Editing a minibinder against a DRTGG domain

The target was a DRTGG domain-containing protein from Eubacteriales, and the sequence used may cover just one domain of it. Its site combined a largely nonpolar helical surface with loops carrying acidic side chains.

The target sequence: MTNLELEGLGFVPAGPVPEHEVTGGFCCDLLSWAMSRCTEGKVWFTVMGNINTVAVASLADAAAVVLCQEATWMPDALERAAQQGVALFTTDLPAYEAALVLARRLGQL

The starting binder, 65 residues long: SRELLRKLRKALRRTKNNIGIAQEMIDAKEHLGADFDITVEEFKAKEAELKAKAVRLKRLIRENQ

Predicted complex (target, then binder):
């Protein structure tokens, strides 16, 4: 599957969605940990909606970042994501429940 | 095949762009005092990883032309 399908799962795009293959999910709320452990093609579920999250997602080659629990993307994060080709989404779901939605679609449950 | 080359070239372009991002973050921390939860050493490790990936991608592209 690709990140273009994430909207169909109920994740709301927060800007342009450059196509990227999805390899799995990743949950983390520490930027330094995510930089070393988020791997290519992961959909990253987090509550950190700042510009540094976008930089880490780009460096890790994540397929998307999904901001969970009604958190909102900072305006500078949205602008940086559009410039650097990072797909950003939001959801009202907590990170665990959002990750289960993806895992079910990937046949991991 | 042509689809494989397209994917490899796209990955190389992303990797080169990300090397530049890592270098900018290192510079920001060393020279501008940026307060960021990730250390210079961690950015340097990521930069090295990305450079190695770029080398591998360039080789794969050459082998499939």
């Amino acid at each position: 599957m690709t990140n273009l399908e994430l909207e169909g799962l109920g994740f709301v795009p927060a800007g342009p969605v450059p196509e990227h293959e999805v390899t799995g999910g990743f949950c983390c709320d520490l930027l330094s940990w995510a930089m070393s452990r988020c791997t290519e093609g992961k959909v990253w579920f987090t509550v950190m909606g700042n510009i540094n999250t976008v930089a880490v997602a780009s460096l890790a080659d994540a397929a998307a970042v999904v901001l969970c629990q009604e958190a909102t993307w900072m305006p500078d994060a949205l602008e940086r994501a559009a410039q650097q080709g990072v797909a950003l989404f939001t959801t009202d779901l907590p990170a665990y429940e959002a990750a289960l939605v993806l895992a079910r679609r990937l046949g991991q449950l | 095949s042509r689809e494989l080359l397209r994917k490899l070239r796209k990955a190389l372009r992303r990797t080169k762009n990300n090397i530049g991002i890592a270098q900018e973050m290192i510079d920001a921390k060393e020279h501008l005092g940026a307060d960021f939860d990730i250390t210079v050493e961690e950015f340097k490790a990521k930069e090295a990883e990305l450079k190695a990936k770029a080398v591998r991608l360039k080789r794969l592209i050459r082998e499939n032309q």

The binder had two helices joined by a loop. On its first helix, R14 formed salt bridges with target E40 and D61, N18 hydrogen-bonded to target S58, and I21 lay against target L59 and Q84. Loop residues F36 and I38 covered target L31, while F43 and K46 on the second helix met target M35. Farther along, binder K53 shared the acidic partners of R14.

Every structure here was predicted, and every change in binding came from a computer model's assessment of those structures, with nothing measured.

Round 1 tried D37L/F43W, which was a far poorer predicted binder than the start and was dropped. Loop residue D37 had only grazed target L31 and S32, whereas F43 had rested on target M35 and L59. The variant could not be placed reliably on the target. Tryptophan may have been too bulky, though the loop edit could equally have been responsible.

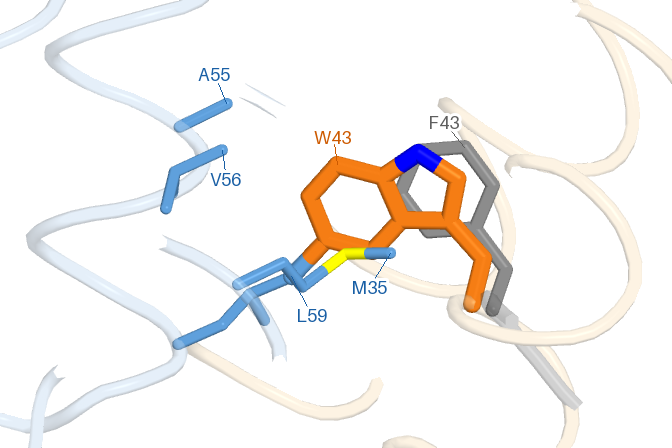
F43W beside target M35, A55, V56 and L59, with the old side chain gray, the new one orange and target residues blue. Dashes in these pictures mark polar contacts in a single prediction; the discussion ignores those that don't recur across predictions.

Round 2 edited the same positions with D37G/F43L and gave a better predicted binder, which became the best design so far. G37 just brushed target S32, and L43 kept the contact with target M35 but let go of L59. Binder M25 now reached target A55. A more flexible loop and a smaller side chain may have let the first helix settle closer, but neither edit was tested alone.

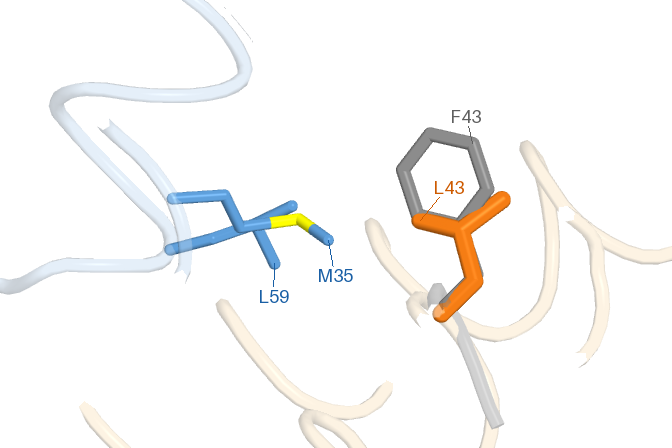
F43L with target M35 and L59.

In round 3, G37A/L43F/K53P made a much poorer predicted binder and was discarded. No dependable binding arrangement emerged. Phenylalanine at 43 had been workable in the start, so K53P was a likelier suspect: it removed the salt bridges to target E40 and D61 and put a proline inside the second helix. The loss of the loop glycine may also have mattered.

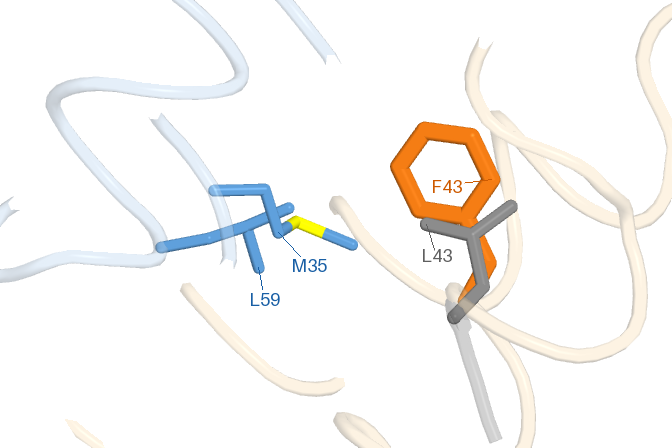
L43F with target M35 and L59.

Round 4 made the single loop edit F36H. It was a better predicted binder and was carried forward. By this stage F36 had only a glancing contact with target L31 and N52. Histidine sat against N52, and binder I21 picked up target A55. A smaller, polar ring plausibly suited the neighboring asparagine better than a purely hydrophobic one.

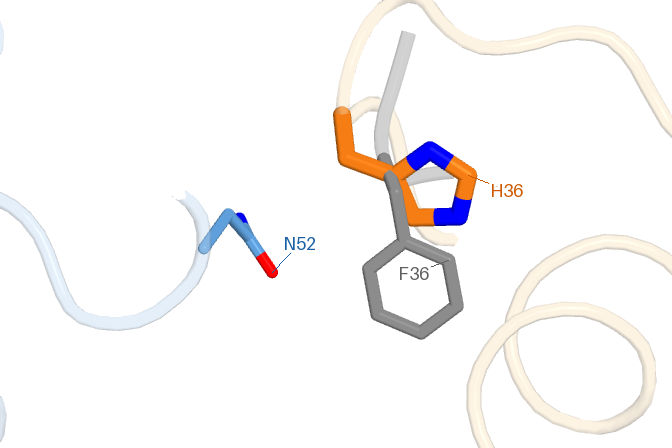
F36H next to target N52.

Round 5 brought K29A/I38V/A54K, a better predicted binder that took over as the best design so far. Positions 29 and 54, one on each helix, had no lasting target contact before or after. In the loop, V38 kept target L31 and M35 but gave up S32.

The larger changes lay elsewhere. Binder K7 formed a salt bridge with target E21, K10 hydrogen-bonded to the backbone of target E19, and R14 came to rest on target H20. Meanwhile, binder N17 lost a hydrogen bond to target Q84, I21 left target A55, and H36 stopped packing against target N52. The shorter valine may have let the binder shift toward the acidic loop, though no single edit could be credited.

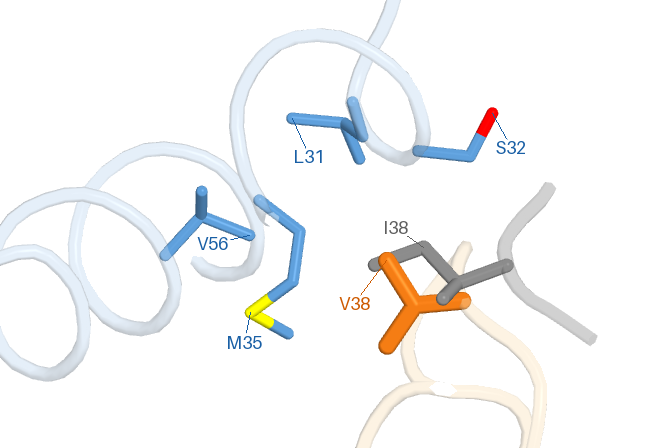
I38V among target L31, S32, M35 and V56.

With L50W/K53N on the second helix, round 6 produced a far poorer predicted binder, which was set aside. L50 had scarcely reached target L59, while tryptophan lay against L59 and D61 and hydrogen-bonded to the L59 backbone. Binder H36 also regained its packing on target N52. However, neutral N53 lost the salt bridges to target E40 and D61, and the first helix lost its hold on target E19, H20 and E21. The added packing apparently could not make up for those losses.

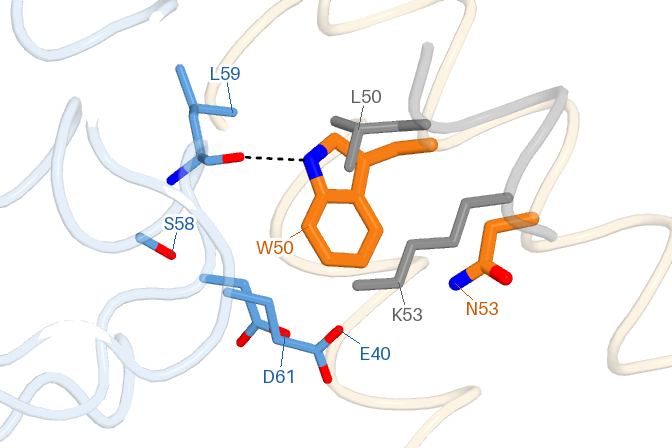
L50W/K53N near target E40, S58, L59 and D61.

Round 7 tested G37A/E42H, another much poorer predicted binder that was not kept. G37 had skimmed target L31, S32 and N52, and E42 on the second helix had leaned on S32. The variant's position on the target was uncertain. Even a methyl group might hinder a loop shape available to glycine, but histidine at 42 was an alternative explanation.

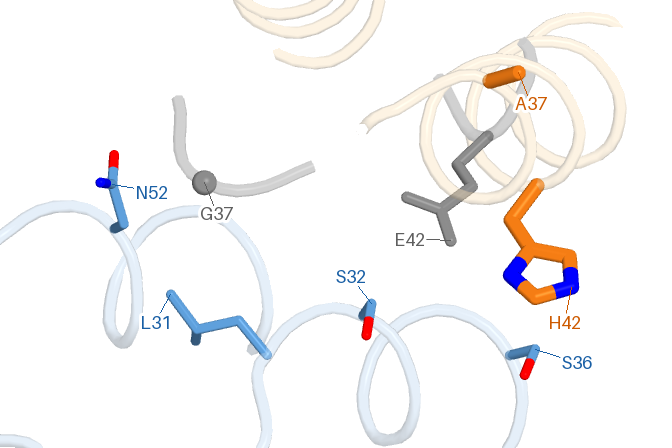
G37A/E42H near target L31, S32, S36 and N52.

V38K/E42R, in round 8, was a far poorer predicted binder and was also left behind. It yielded no trustworthy complex. Valine, like isoleucine before it, had offered a nonpolar surface to target L31 and M35, and a charged lysine probably fitted that patch badly. E42R reversed a charge beside target S32 at the same time.

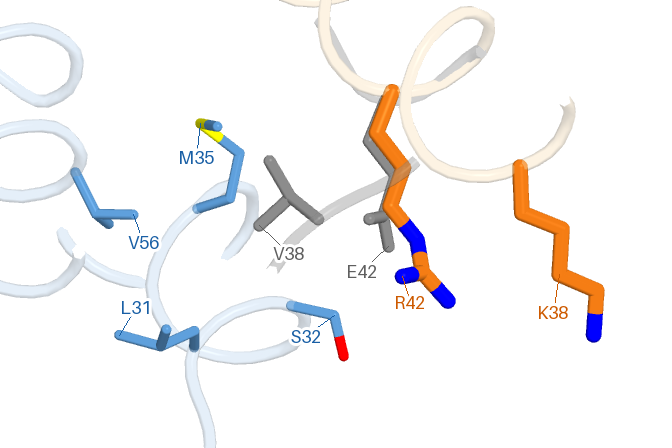
V38K/E42R laid onto the earlier design's pose, with target L31, S32, M35 and V56.

Round 9 combined R14K/H36F/K54A into a poorer predicted binder, so the round 5 design stayed. K14 kept a salt bridge to target D61 but lost the one to E40, along with arginine's packing on H20 and D61. Binder K7 and K10 also lost their partners. F36 retained the backbone hydrogen bond that H36 had made to target N52 and added packing there, while position 54 remained out of contact. The losses suggested that arginine's broad charged tip spanned this acidic site better than lysine's.

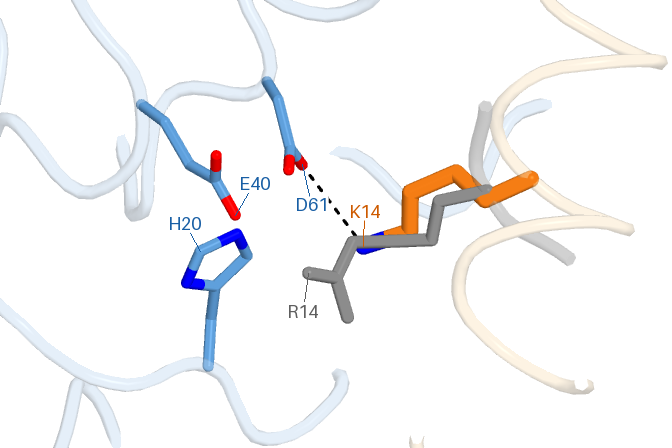
R14K with target H20, E40 and D61.

In round 10, D35Y/L50F was rejected as a much poorer predicted binder. Binder D35 in the loop had hardly met target N52, whereas tyrosine packed against it and formed a hydrogen bond. F50 made fuller contact with target L59. Binder R14 gained a hydrogen bond to the target G85 backbone, I21 reached target A55, and E24 paired with target R80. Yet the contacts with target E19, H20 and E21 vanished, suggesting that the rings had pushed the binder into a less favorable position.

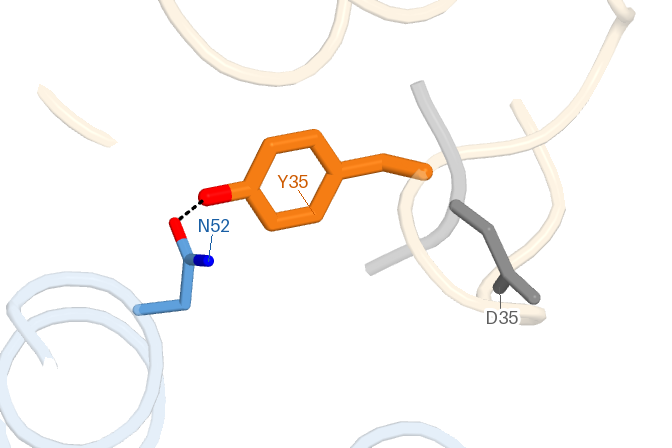
D35Y beside target N52, with the old binder laid onto the new pose.

Round 11 introduced R14L/G37L/K53Y, and the far poorer predicted binder that resulted was discarded. It had no well-defined placement. Both positive side chains facing target E40 and D61 had been replaced by uncharged ones, a plausible cause, although the loop had also acquired a bulky leucine.

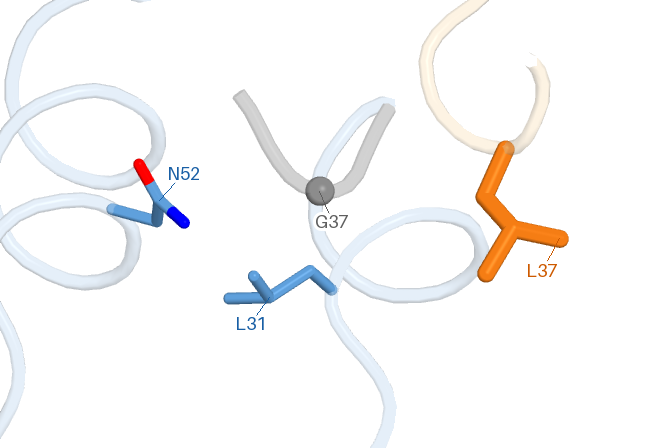
G37L laid onto the earlier design's pose, near target L31 and N52.

D27Y, tried alone in round 12, was about as good a predicted binder as the best design so far and did not replace it. Neither side chain at this first-helix position stayed in contact with the target, which probably explained why so large a chemical change mattered so little.

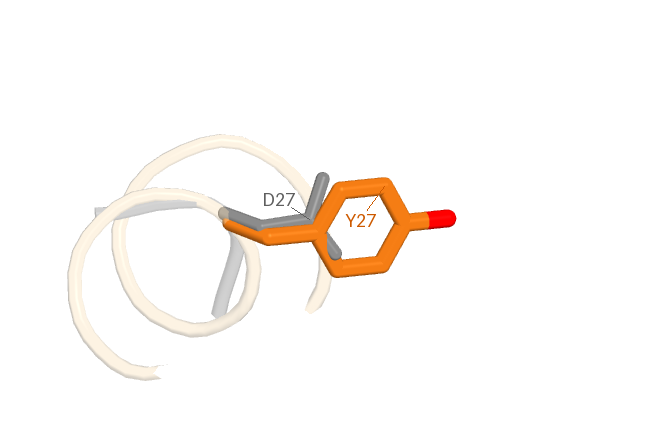
D27Y, with no target residue close enough to be drawn.

Round 13 made only N18T, which proved a far poorer predicted binder and was dropped. Asparagine had hydrogen-bonded to both the side chain and the backbone of target S58. Threonine still lay against target L59 but lost those bonds. Binder K10 also lost target E19, and R14 no longer packed on target H20 or D61. Threonine's shorter reach probably removed an anchor that positioned the first helix.

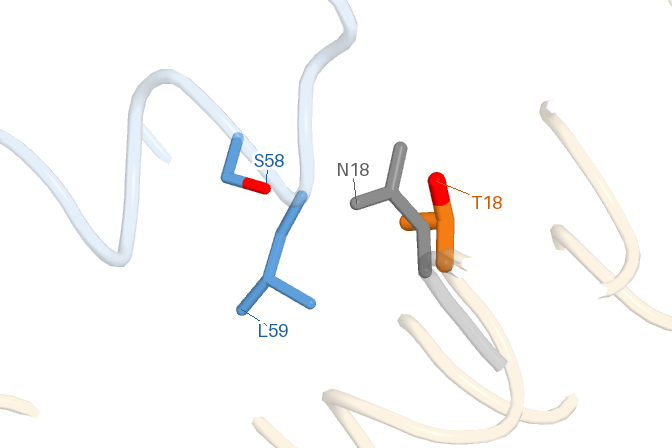
N18T with target S58 and L59.

For round 14, N18D/I21H/L50F gave a much poorer predicted binder, and none of it was kept. The model could not settle on a complex. Aspartate has asparagine's shape but lacks its hydrogen-bond donor, so it was probably a poor partner for target S58. Histidine also replaced a nonpolar contact with target L59 and Q84, and F50 added bulk near L59.

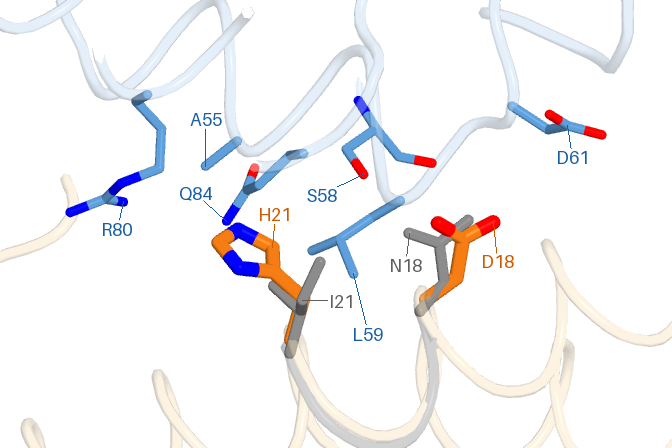
N18D/I21H laid onto the earlier design's pose, near target A55, S58, L59, D61 and Q84.

Round 15 tried L32E, which was neither a clearly better nor a poorer predicted binder and was not adopted. This first-helix position made no persistent target contact as leucine or as glutamate, so the new charge presumably had little to act on.

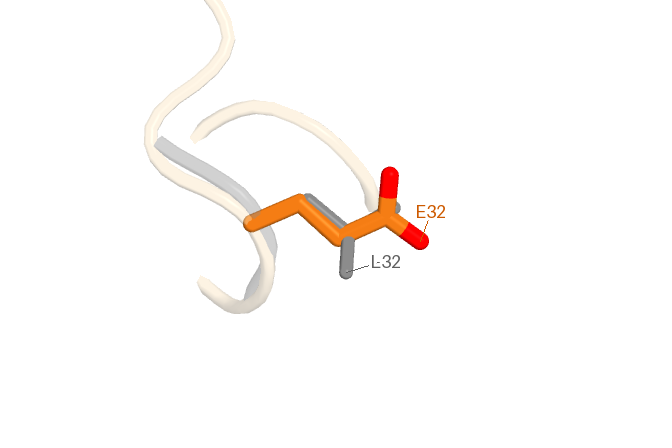
L32E, with no target residue near enough to show.

G37L/L50F in round 16 was a far poorer predicted binder and was set aside. Both edits enlarged residues that had only brushed the target, G37 near L31 and N52 and L50 near L59, and no reliable placement remained. F50 had still allowed one in round 10, which pointed tentatively to the loop leucine.

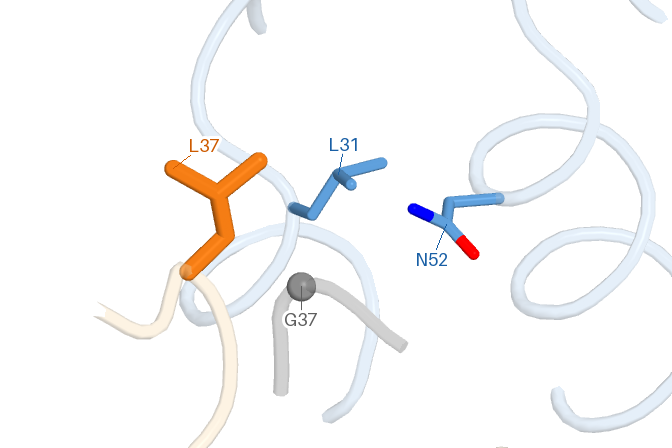
G37L near target L31 and N52.

Round 17 paired N18T/M25I on the first helix, giving a much poorer predicted binder that was not retained. Its binding arrangement was unresolved. N18T alone had already been costly, so the loss of the target S58 bonds was a likely cause. Shorter, branched isoleucine may also have missed target A55, which methionine had reached.

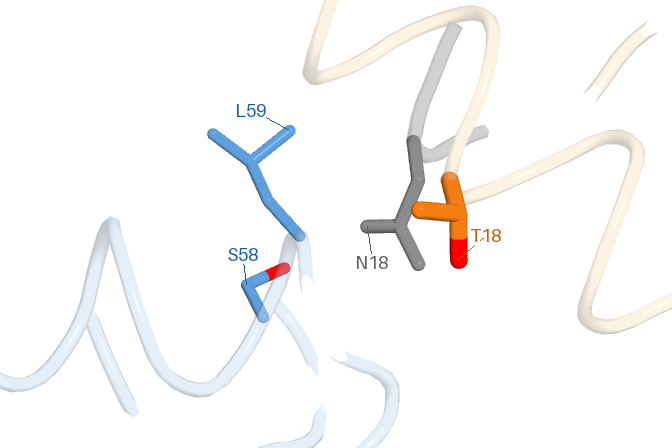
N18T beside target S58 and L59.

The best design overall came from round 5 and carried K29A/F36H/D37G/I38V/F43L/A54K. It was a far better predicted binder than the start, with a confidently modelled interface.

Its sequence: SRELLRKLRKALRRTKNNIGIAQEMIDAAEHLGADHGVTVEELKAKEAELKAKKVRLKRLIRENQ

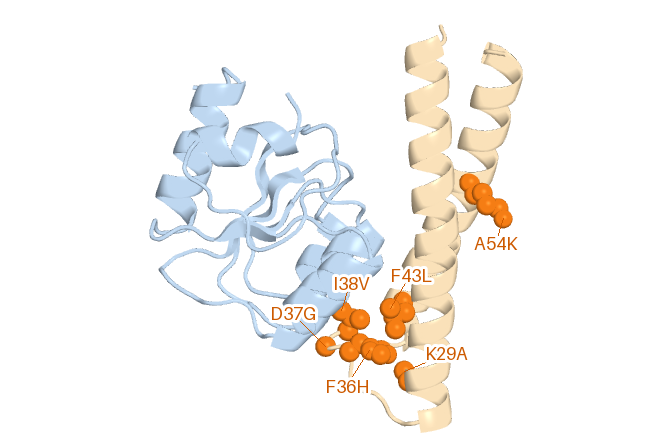
The final complex, with the target pale blue, the binder pale orange and side chains that differ from the start as orange spheres.

For this target, the predictions favor a binder with asparagine at 18 to hydrogen-bond with target S58, the clearest requirement shown by a single edit. They favor positive charge facing the acidic loops: R14 and K53 toward target E40 and D61, and K7 and K10 toward target E21 and E19. The helical surface appears to suit moderately sized nonpolar side chains, with binder I21 on target L59, M25 on A55, V38 on L31 and M35, and L43 on M35 alongside binder K46. In the loop, they favor histidine at 36 by target N52 and glycine at 37.

The predictions argue against shortening N18 or removing the positive charges. They also discourage a charge at 38, proline in the second helix, larger residues at 37 and big rings at 35, 43 or 50, though these were only tested alongside other edits. Binder positions 27 and 32 tolerated the substitutions tried. New local contacts were not enough for a better predicted binder when the first helix lost its grip on the target's acidic loops.